The target is Peptidase M15A from Hyphomicrobiales, possibly a single domain of the full protein. The site centres on a loop and the strand that follows it, where charged side chains lie among tryptophans, with further loops and helices on either side. The binder is an antibody Fv.

Target sequence: MTLASAPGLARLAPNGLKVQRQTVDVACLKPELVTVLKTMERHFRRPVMVTSGYRSPSYNRKVNGARRSLHMICAAADIQIDGVSKWEIARFARSMPRRGGVGTYCHTTSVHVDVGPERDWNWRCKG

Starting binder: VH: QVQLVQSGAEVKKPGASVKVSCKASGYTFTDYNIHWVRQAPGQGLEWMGYILPLVSVAKYHQNFKDRVTMTRDTSISTAYMELSRLRSDDTAVYYCARNPSKGPYGYYFAYWGQGTTVTVSS VL: DIVMSQSPSSLSASVGDRVTITCKSSQSLYFSLYKKNFLAWYQQKPGKSPKLLIYWASTRASGVPDRFSGSGSGTDFTLTISSLQPEDFATYYCQQYYSLYTFGQGTKLEIK

Predicted complex (target, then binder):
């Protein structure tokens, strides 16, 4: 149980990243990725909330993740920033030097950020 | 099957603009990036950029970013590339191309349009 | 940009010959997390669009004959045609897709 009635109470992982749920695993995230996320926090002057970090292979299949998802090797995070649209988050992430993949999804407000090769996509748009 | 069908050949004067279309069929247009690649006569292939069709976000190669605009009309599954302030060295065949899979799989170019010849002559 | 250099620029060969074309990148195309090289090969015949032959440096695209093979890793890559056929006379391009996209300048393969 978190502190009752305290507005804005955040769940913080030991590495200082805010997570959406207790089960969001950020412990193994590559140092390069943590640096990217912290840079985004400084730019927006707001905490980055990780909505998905490490995914086991079975969990990746359960959420219909990509077959070679960088989430499965601690190299990607799905994030939200309160008060900042996914489009603003994605625009900034795309502008970063030596940035990796940036993905947006029709069905969520989260943005995928990784430390792999540079790519952009928008996915999970039905009809 | 996946098809990319481009608009017909164009002849332009220096200083004009050209807008090439690429109509997609056989797949969900908004799920894949559309790339533009050109080839001057007797020369190699040159990547110009891509567009994410659903959200109209484009990435341009630095050599073209001041003169190229990539757009689309999702209601007719068509991407467009417009090149302005044309010069004689813009004479080329312009191709649209699509990556092999949707989502984060935007790698190599598995599908190509037939090409559109643009001739810029004084 | 990652620069892609092909060698040779042109090549004359006879039907049945074994042909090799090389491609060198200015940076490594190997991504250790995937254990893959982000390199493709295309074939282009006059007046036609490029056709994908090889991706991930060594994987043949669907419908591409066994005589085409790709090899190499890092910065040095080779396309091999083991027994040249009449329909193989074309221009061949390598392409990196590690950091955006660049093509080699091409290798024109002509009939001897």
């Amino acid at each position: 149980m978190t502190l009752a009635s305290a507005p804005g109470l955040a769940r913080l992982a030991p590495n200082g990243l805010k997570v959406q749920r207790q089960t969001v695993d950020v412990a193994c995230l590559k140092p390069e990725l943590v640096t990217v996320l912290k840079t985004m926090e400084r730019h927006f002057r707001r905490p980055v909330m990780v909505t998905s970090g490490y995914r086991s292979p079975s969990y990746n299949r359960k959420v219909n993740g990509a077959r070679r998802s960088l989430h499965m090797i601690c190299a990607a995070a799905d994030i939200q920033i309160d008060g900042v649209s996914k489009w603003e988050i994605a625009r900034f992430a795309r502008s970063m030097p030596r940035r990796g993949g940036v993905g947006t999804y029709c069905h969520t407000t989260s943005v995928h950020v990784d430390v792999g090769p540079e790519r952009d996509w928008n996915w999970r748009c039905k009809g | 099957q996946v098809q990319l069908v481009q608009s017909g050949a164009e002849v332009k004067k220096p200083g004009a603009s050209v807008k090439v279309s690429c109509k997609a069929s056989g797949y969900t247009f908004t799920d894949y990036n559309i790339h533009w690649v050109r080839q001057a006569p007797g020369q190699g292939l040159e990547w110009m950029g891509y567009i994410l069709p659903l959200v109209s976000v484009a990435k341009y190669h630095q050599n073209f970013k001041d003169r190229v605009t990539m757009t689309r009309d999702t209601s007719i599954s068509t991407a467009y590339m417009e090149l302005s302030r044309l010069r004689s060295d813009d004479t080329a065949v312009y191709y649209c191309a699509r990556n092999p899979s949707k989502g984060p799989y935007g790698y190599y170019f598995a599908y190509w349009g037939q090409g559109t010849t643009v001739t810029v002559s004084s | 940009d990652i620069v892609m250099s092909q060698s040779p620029s042109s090549l004359s060969a006879s039907v049945g010959d074994r042909v090799t074309i090389t491609c060198k990148s200015s940076q490594s195309l190997y991504f250790s997390l995937y254990k893959k090289n982000f390199l493709a090969w295309y074939q282009q015949k006059p007046g036609k669009s490029p056709k994908l032959l090889i991706y991930w440096a060594s994987t043949r695209a669907s419908g591409v004959p066994d005589r085409f093979s790709g090899s190499g890793s890092g910065t040095d890559f080779t396309l091999t045609i083991s027994s040249l056929q009449p329909e193989d006379f074309a221009t061949y391009y390598c392409q990196q897709y590690y950091s955006l996209y660049t093509f080699g300048q091409g290798t024109k393969l002509e009939i001897k």

Binder residues are marked HC (heavy chain) or LC (light chain), and unmarked residues belong to the target. Numbering runs sequentially along each chain and follows no antibody scheme. All structures and outcomes here are computed predictions, and real binding may differ. Each variant is compared with the parent sequence, meaning the best design up to that point.

HC Gly103Phe is predicted to make the binder inferior to the parent sequence. In CDR-H3, the glycine only grazes Trp121 and Trp123. An aromatic ring might seem a natural partner for them, but the variant cannot be placed on the target with confidence. The loop may need glycine's small size or unusual backbone freedom.

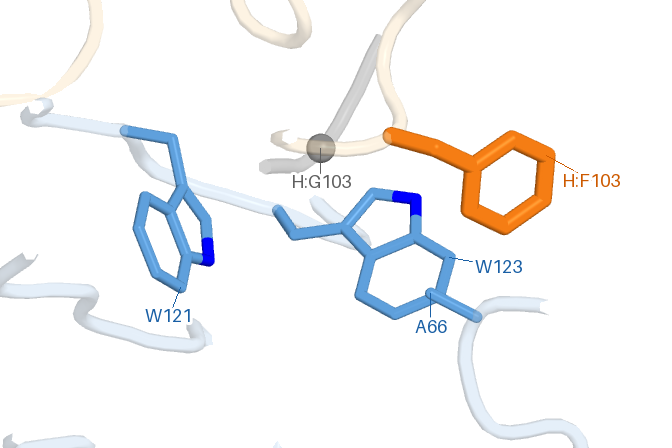
HC Gly103Phe near Ala66, Trp121 and Trp123, with the old side chain gray, the new one orange and target residues blue. Throughout, dashed lines are the polar contacts of just the one model drawn; some don't hold up in repeat predictions, and the text doesn't count them.

HC Asn33Asp is a large predicted loss for binding. This CDR-H1 asparagine hydrogen-bonds to the backbone of Asp120, and with aspartate no reliable complex emerges. Although similar in shape, aspartate lacks the amide hydrogen-bond donor and brings negative charge toward an acidic residue, either of which could explain the loss.

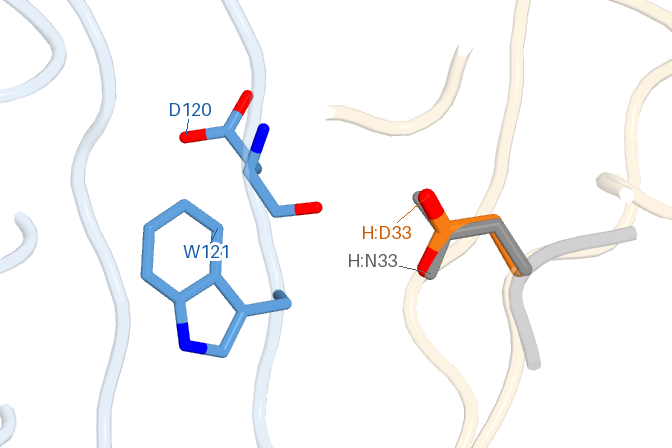
HC Asn33Asp beside Asp120 and Trp121.

The HC Gly103Ile + Tyr105Trp variant is expected to reduce affinity sharply. The parent's tyrosine rests against Ala66 and hydrogen-bonds to the Arg67 backbone, whereas the variant has no dependable binding mode. Added bulk may crowd CDR-H3, but the two mutations' effects cannot be separated.

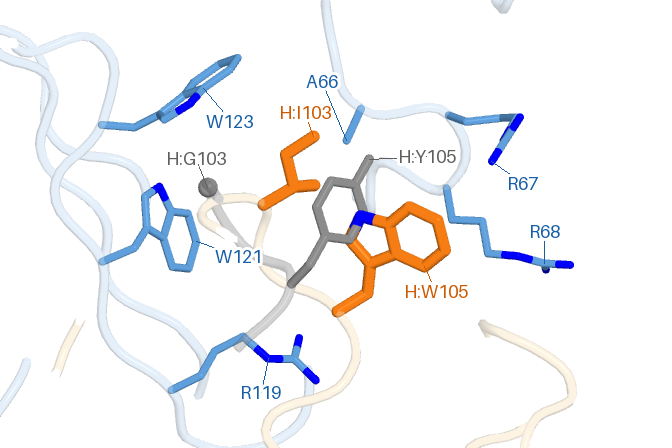
HC Gly103Ile + Tyr105Trp with Ala66, Arg67, Arg68, Arg119, Trp121 and Trp123.

In modelled binding, HC Pro104Ser leaves the binder far inferior to the parent sequence. The CDR-H3 proline nestles against Ala66, Trp121 and Trp123, and with serine the binder's placement becomes uncertain. Serine probably gives up the ring's packing and rigidity while offering little in exchange.

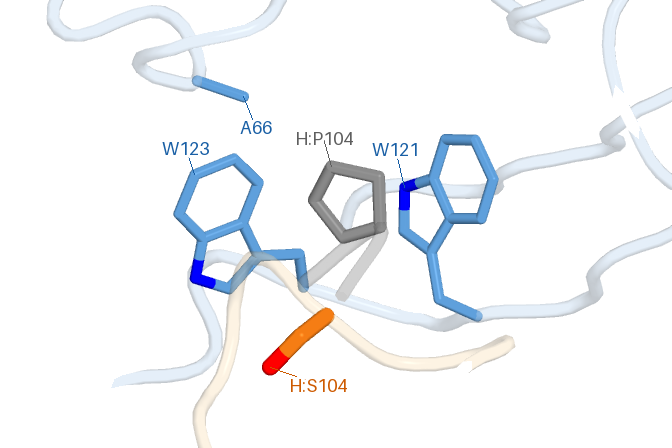
HC Pro104Ser laid onto the earlier design's pose, with Ala66, Trp121 and Trp123.

HC Leu52Val is a large computed loss for binding. The CDR-H2 leucine lies against Asp120 and Trp121 on the central strand, and the valine variant yields no trustworthy structure of the complex. Valine is also hydrophobic, but it is shorter and branches nearer the backbone, so it may fail to reach the strand.

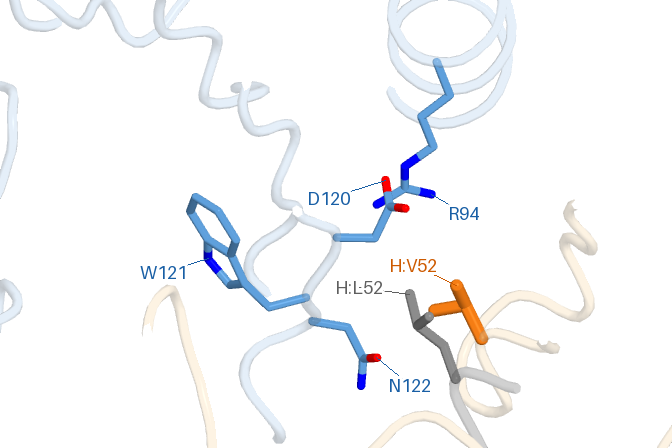
HC Leu52Val with Arg94, Asp120, Trp121 and Asn122.

HC Val57Tyr is predicted to enhance affinity. The CDR-H2 valine scarcely reaches Arg94, while tyrosine packs against it and hydrogen-bonds to Arg99. A ring tipped with a hydroxyl plausibly suits arginines, which offer both a surface to lie on and polar ends. Elsewhere, HC Leu54 gains contact with Trp87 and Asn122, and LC Leu33 with Leu70. The mutation joins the parent sequence.

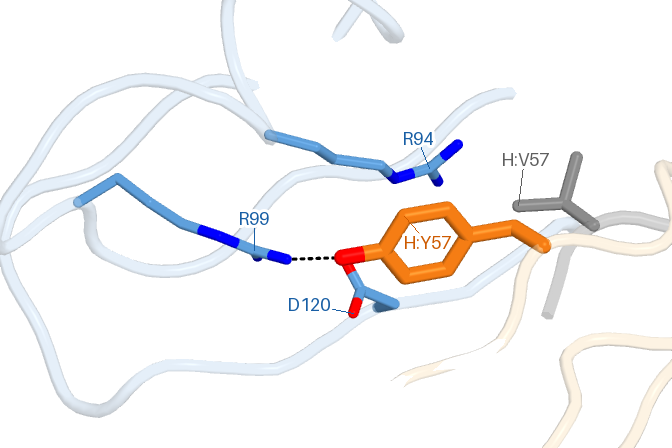
HC Val57Tyr with Arg94, Arg99 and Asp120.

HC Gly103Asp + Tyr105Phe is expected to bind less well than this new parent sequence. The aspartate finds no lasting partner. The phenylalanine, lacking a hydroxyl, lies against Leu70 and Arg119 in place of tyrosine's contacts with Ala66 and the Arg67 backbone. HC Val55 gains packing against Asn122, apparently too little to compensate. This pair alone cannot show which mutation is responsible.

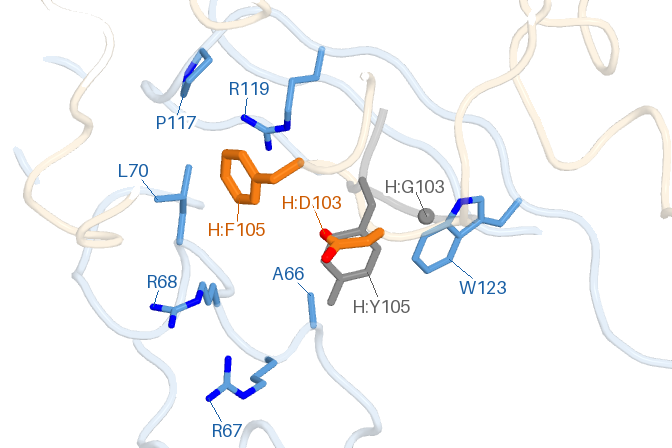
HC Gly103Asp + Tyr105Phe with target residues including Ala66, Arg67, Leu70 and Arg119.

HC Lys102Gly is a predicted gain for binding. Removing this CDR-H3 lysine sacrifices most of its contact with Trp123, but HC Asp31 in CDR-H1 now packs against Trp123 and Arg124 and hydrogen-bonds to the Arg124 backbone. Losing a long, positive side chain may let the neighbouring loop settle onto the end of the strand. This mutation is carried forward too.

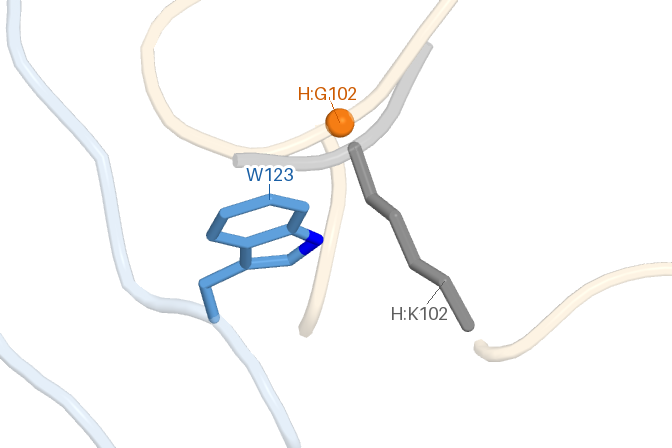
HC Lys102Gly beside Trp123.

HC Pro104Glu is computed to be roughly affinity-neutral. Glutamate keeps proline's contacts with Ala66 and Trp121 and its backbone hydrogen bond to Arg119, but leaves Trp123. It adds packing against Ser69 and His112, hydrogen bonds to Ser69 and the Leu70 backbone, and a salt bridge with Arg119. Repulsion from nearby Asp114 and lost rigidity may offset these gains. Glutamate thus seems to compensate for the missing ring as serine could not, but the parent sequence keeps proline.

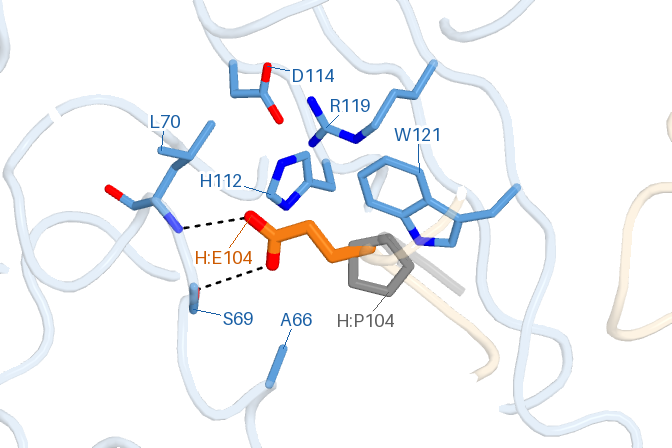
HC Pro104Glu with Ala66, Ser69, Leu70, His112, Asp114, Arg119 and Trp121.

HC Gly103Arg + LC Tyr98Ser makes the binder inferior to the parent sequence in predicted binding. Arginine reaches Ala66 and Trp123 and hydrogen-bonds to the Asn64 backbone, while LC position 98, in CDR-L3, only brushes Pro117 with either side chain. However, HC Asp31 loses packing against Arg124 and Cys125, and HC Tyr105 loses its bond to Arg67. New local contacts can come with losses elsewhere.

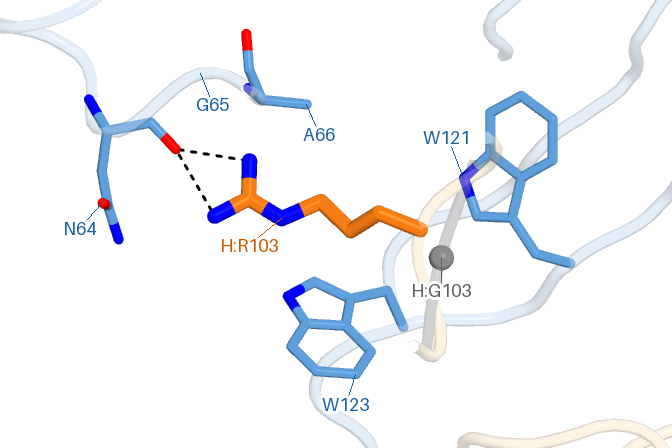
HC Gly103Arg with Asn64, Gly65, Ala66, Trp121 and Trp123.

HC Gly103Ser + Tyr105Pro is a modelled loss for binding. Serine makes only glancing contact with Ala66 and Trp123. Proline meets Trp121 but gives up tyrosine's contacts with Ala66, Trp123 and the Arg67 backbone. Arg119 also trades its hydrogen bond with the HC Pro104 backbone for one with the LC Tyr97 backbone, suggesting that the pair shifts how CDR-H3 sits.

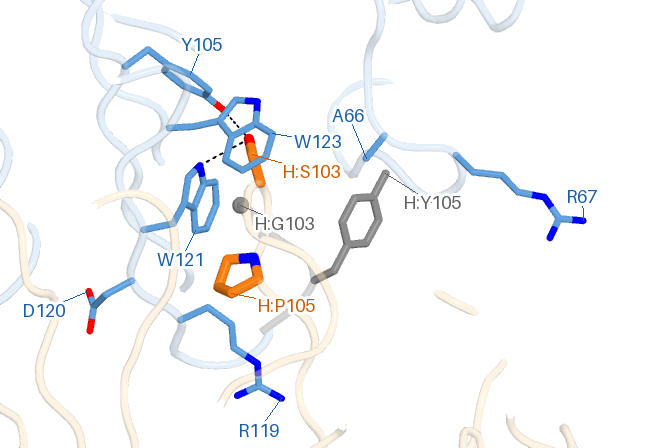
HC Gly103Ser + Tyr105Pro with target residues including Ala66, Arg67, Arg119, Trp121 and Trp123.

HC Gly103Asp on its own is predicted to reduce affinity. Aspartate again has no stable target contact. HC Pro104 loses its backbone bond to Arg119, HC Asp31 loses packing against Arg124, and HC Tyr105 moves from Ala66 toward Leu70, Asp114 and Pro117. This variant isolates HC position 103 and supports the inference that its glycine helps to position the neighbours.

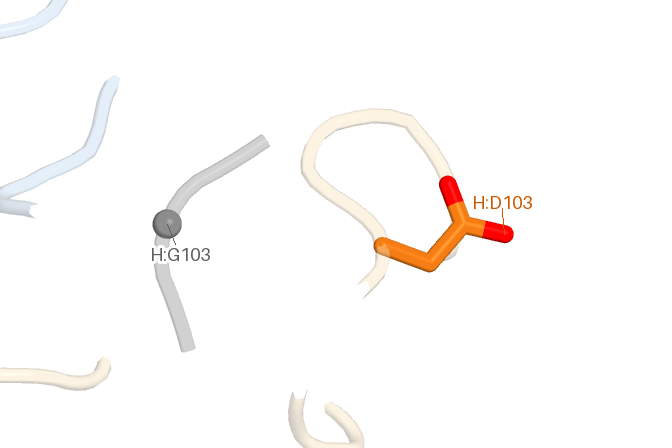
HC Gly103Asp, with the old binder laid onto the new pose and no target residue close enough to draw.

LC Phe38Ile is expected to leave binding inferior to that of the parent sequence. The CDR-L1 phenylalanine rests on Pro117, whereas isoleucine makes no consistent contact, and HC Tyr105 also loses its packing against Trp123. Aromatic faces pair well with proline rings, and isoleucine probably lacks the reach and shape needed from this position.

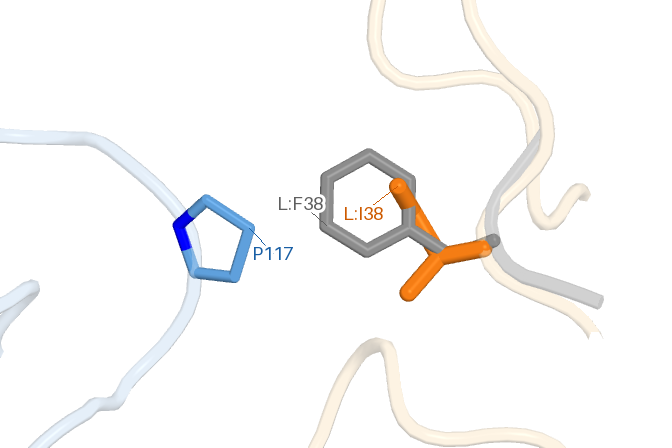
LC Phe38Ile beside Pro117.

LC Phe31Val is about binding-neutral in the prediction. This CDR-L1 phenylalanine also meets Pro117, but here the smaller replacement preserves the contact, which may explain the tolerance. Nearby, LC Leu33 gains Val115 and LC Tyr34 gains Pro117, while the heavy chain loses some packing against Trp123 and Arg124. The mutation is not kept.

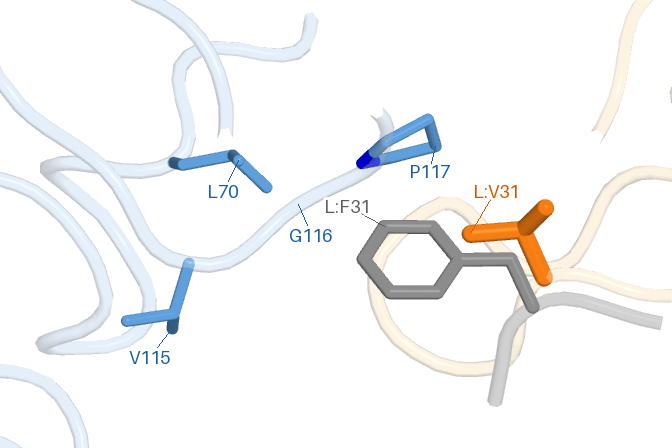
LC Phe31Val with Leu70, Val115, Gly116 and Pro117.

The LC Tyr34Phe variant has about the same computed affinity as the parent sequence. The CDR-L1 ring stays against Leu70 and also meets Arg68, so the hydroxyl appears dispensable. The parent sequence retains tyrosine.

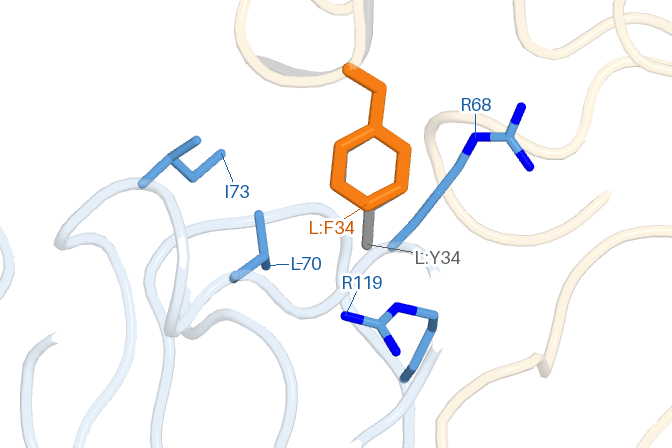
LC Tyr34Phe with Arg68, Leu70, Ile73 and Arg119.

HC Pro104Glu + Gly106Pro is predicted to make the binder superior to the parent sequence. Glutamate again reaches Ser69, His112 and the Leu70 backbone and forms its salt bridge with Arg119, still close to Asp114. At HC position 106, where glycine hardly meets Arg119, proline packs against both Arg119 and Trp121. Around them, HC Tyr32 gains Trp123 as HC Tyr105 loses it, HC Tyr105 bonds to the Arg68 backbone, and the HC Thr30 backbone bonds to Asn122. Since the glutamate alone is neutral, the new proline tips the balance, by itself or in cooperation with it, perhaps by restoring stiffness to CDR-H3. Both mutations are kept.

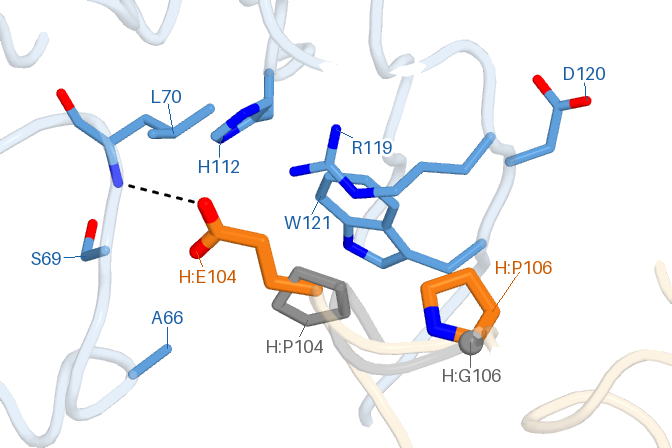
HC Pro104Glu + Gly106Pro with Ala66, Ser69, Leu70, His112, Arg119, Asp120 and Trp121.

The best design overall carries HC Val57Tyr + Lys102Gly + Pro104Glu + Gly106Pro and an unchanged light chain. Its interface is modelled with confidence, and its predicted binding is far better than that of the starting design.

Final binder: VH: QVQLVQSGAEVKKPGASVKVSCKASGYTFTDYNIHWVRQAPGQGLEWMGYILPLVSYAKYHQNFKDRVTMTRDTSISTAYMELSRLRSDDTAVYYCARNPSGGEYPYYFAYWGQGTTVTVSS VL: DIVMSQSPSSLSASVGDRVTITCKSSQSLYFSLYKKNFLAWYQQKPGKSPKLLIYWASTRASGVPDRFSGSGSGTDFTLTISSLQPEDFATYYCQQYYSLYTFGQGTKLEIK

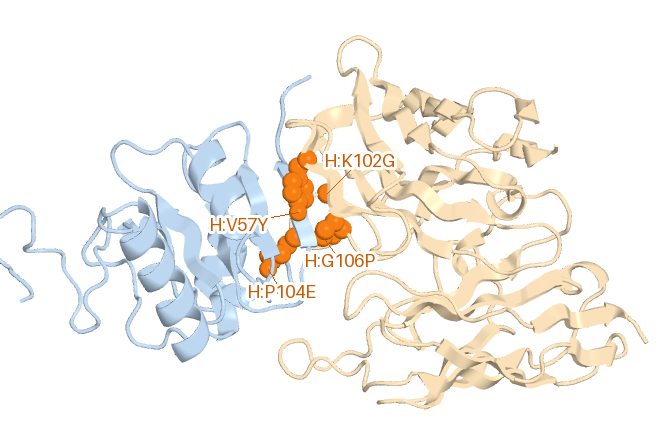
The final complex, with the target pale blue, the binder pale orange and side chains that differ from the start as orange spheres.

For this target, the predictions favor a binder that follows the stretch from Pro117 to Cys125 closely. The central strand is best served by an amide at HC 33 for the Asp120 backbone and by leucine's reach at HC 52. HC Tyr50 bonds to Asp120 and HC Lys59 pairs with Glu118, although neither is tested by mutation. On the flanks, the predictions favor tyrosine at HC 57 for Arg94 and Arg99, and an aromatic ring at LC 38 for Pro117. LC 31 tolerates a smaller hydrophobic residue, and LC 34 can do without its hydroxyl.

In CDR-H3, the favored arrangement is glycine at HC 102 and 103, with glutamate at HC 104 and proline at HC 106 together engaging Arg119 and Trp121. Tyrosine remains at HC 105, though its replacements appear only alongside mutations at HC 103. The changes to avoid are a side chain at HC 103, aspartate at HC 33, serine at HC 104, and shorter, branched replacements at HC 52 or LC 38.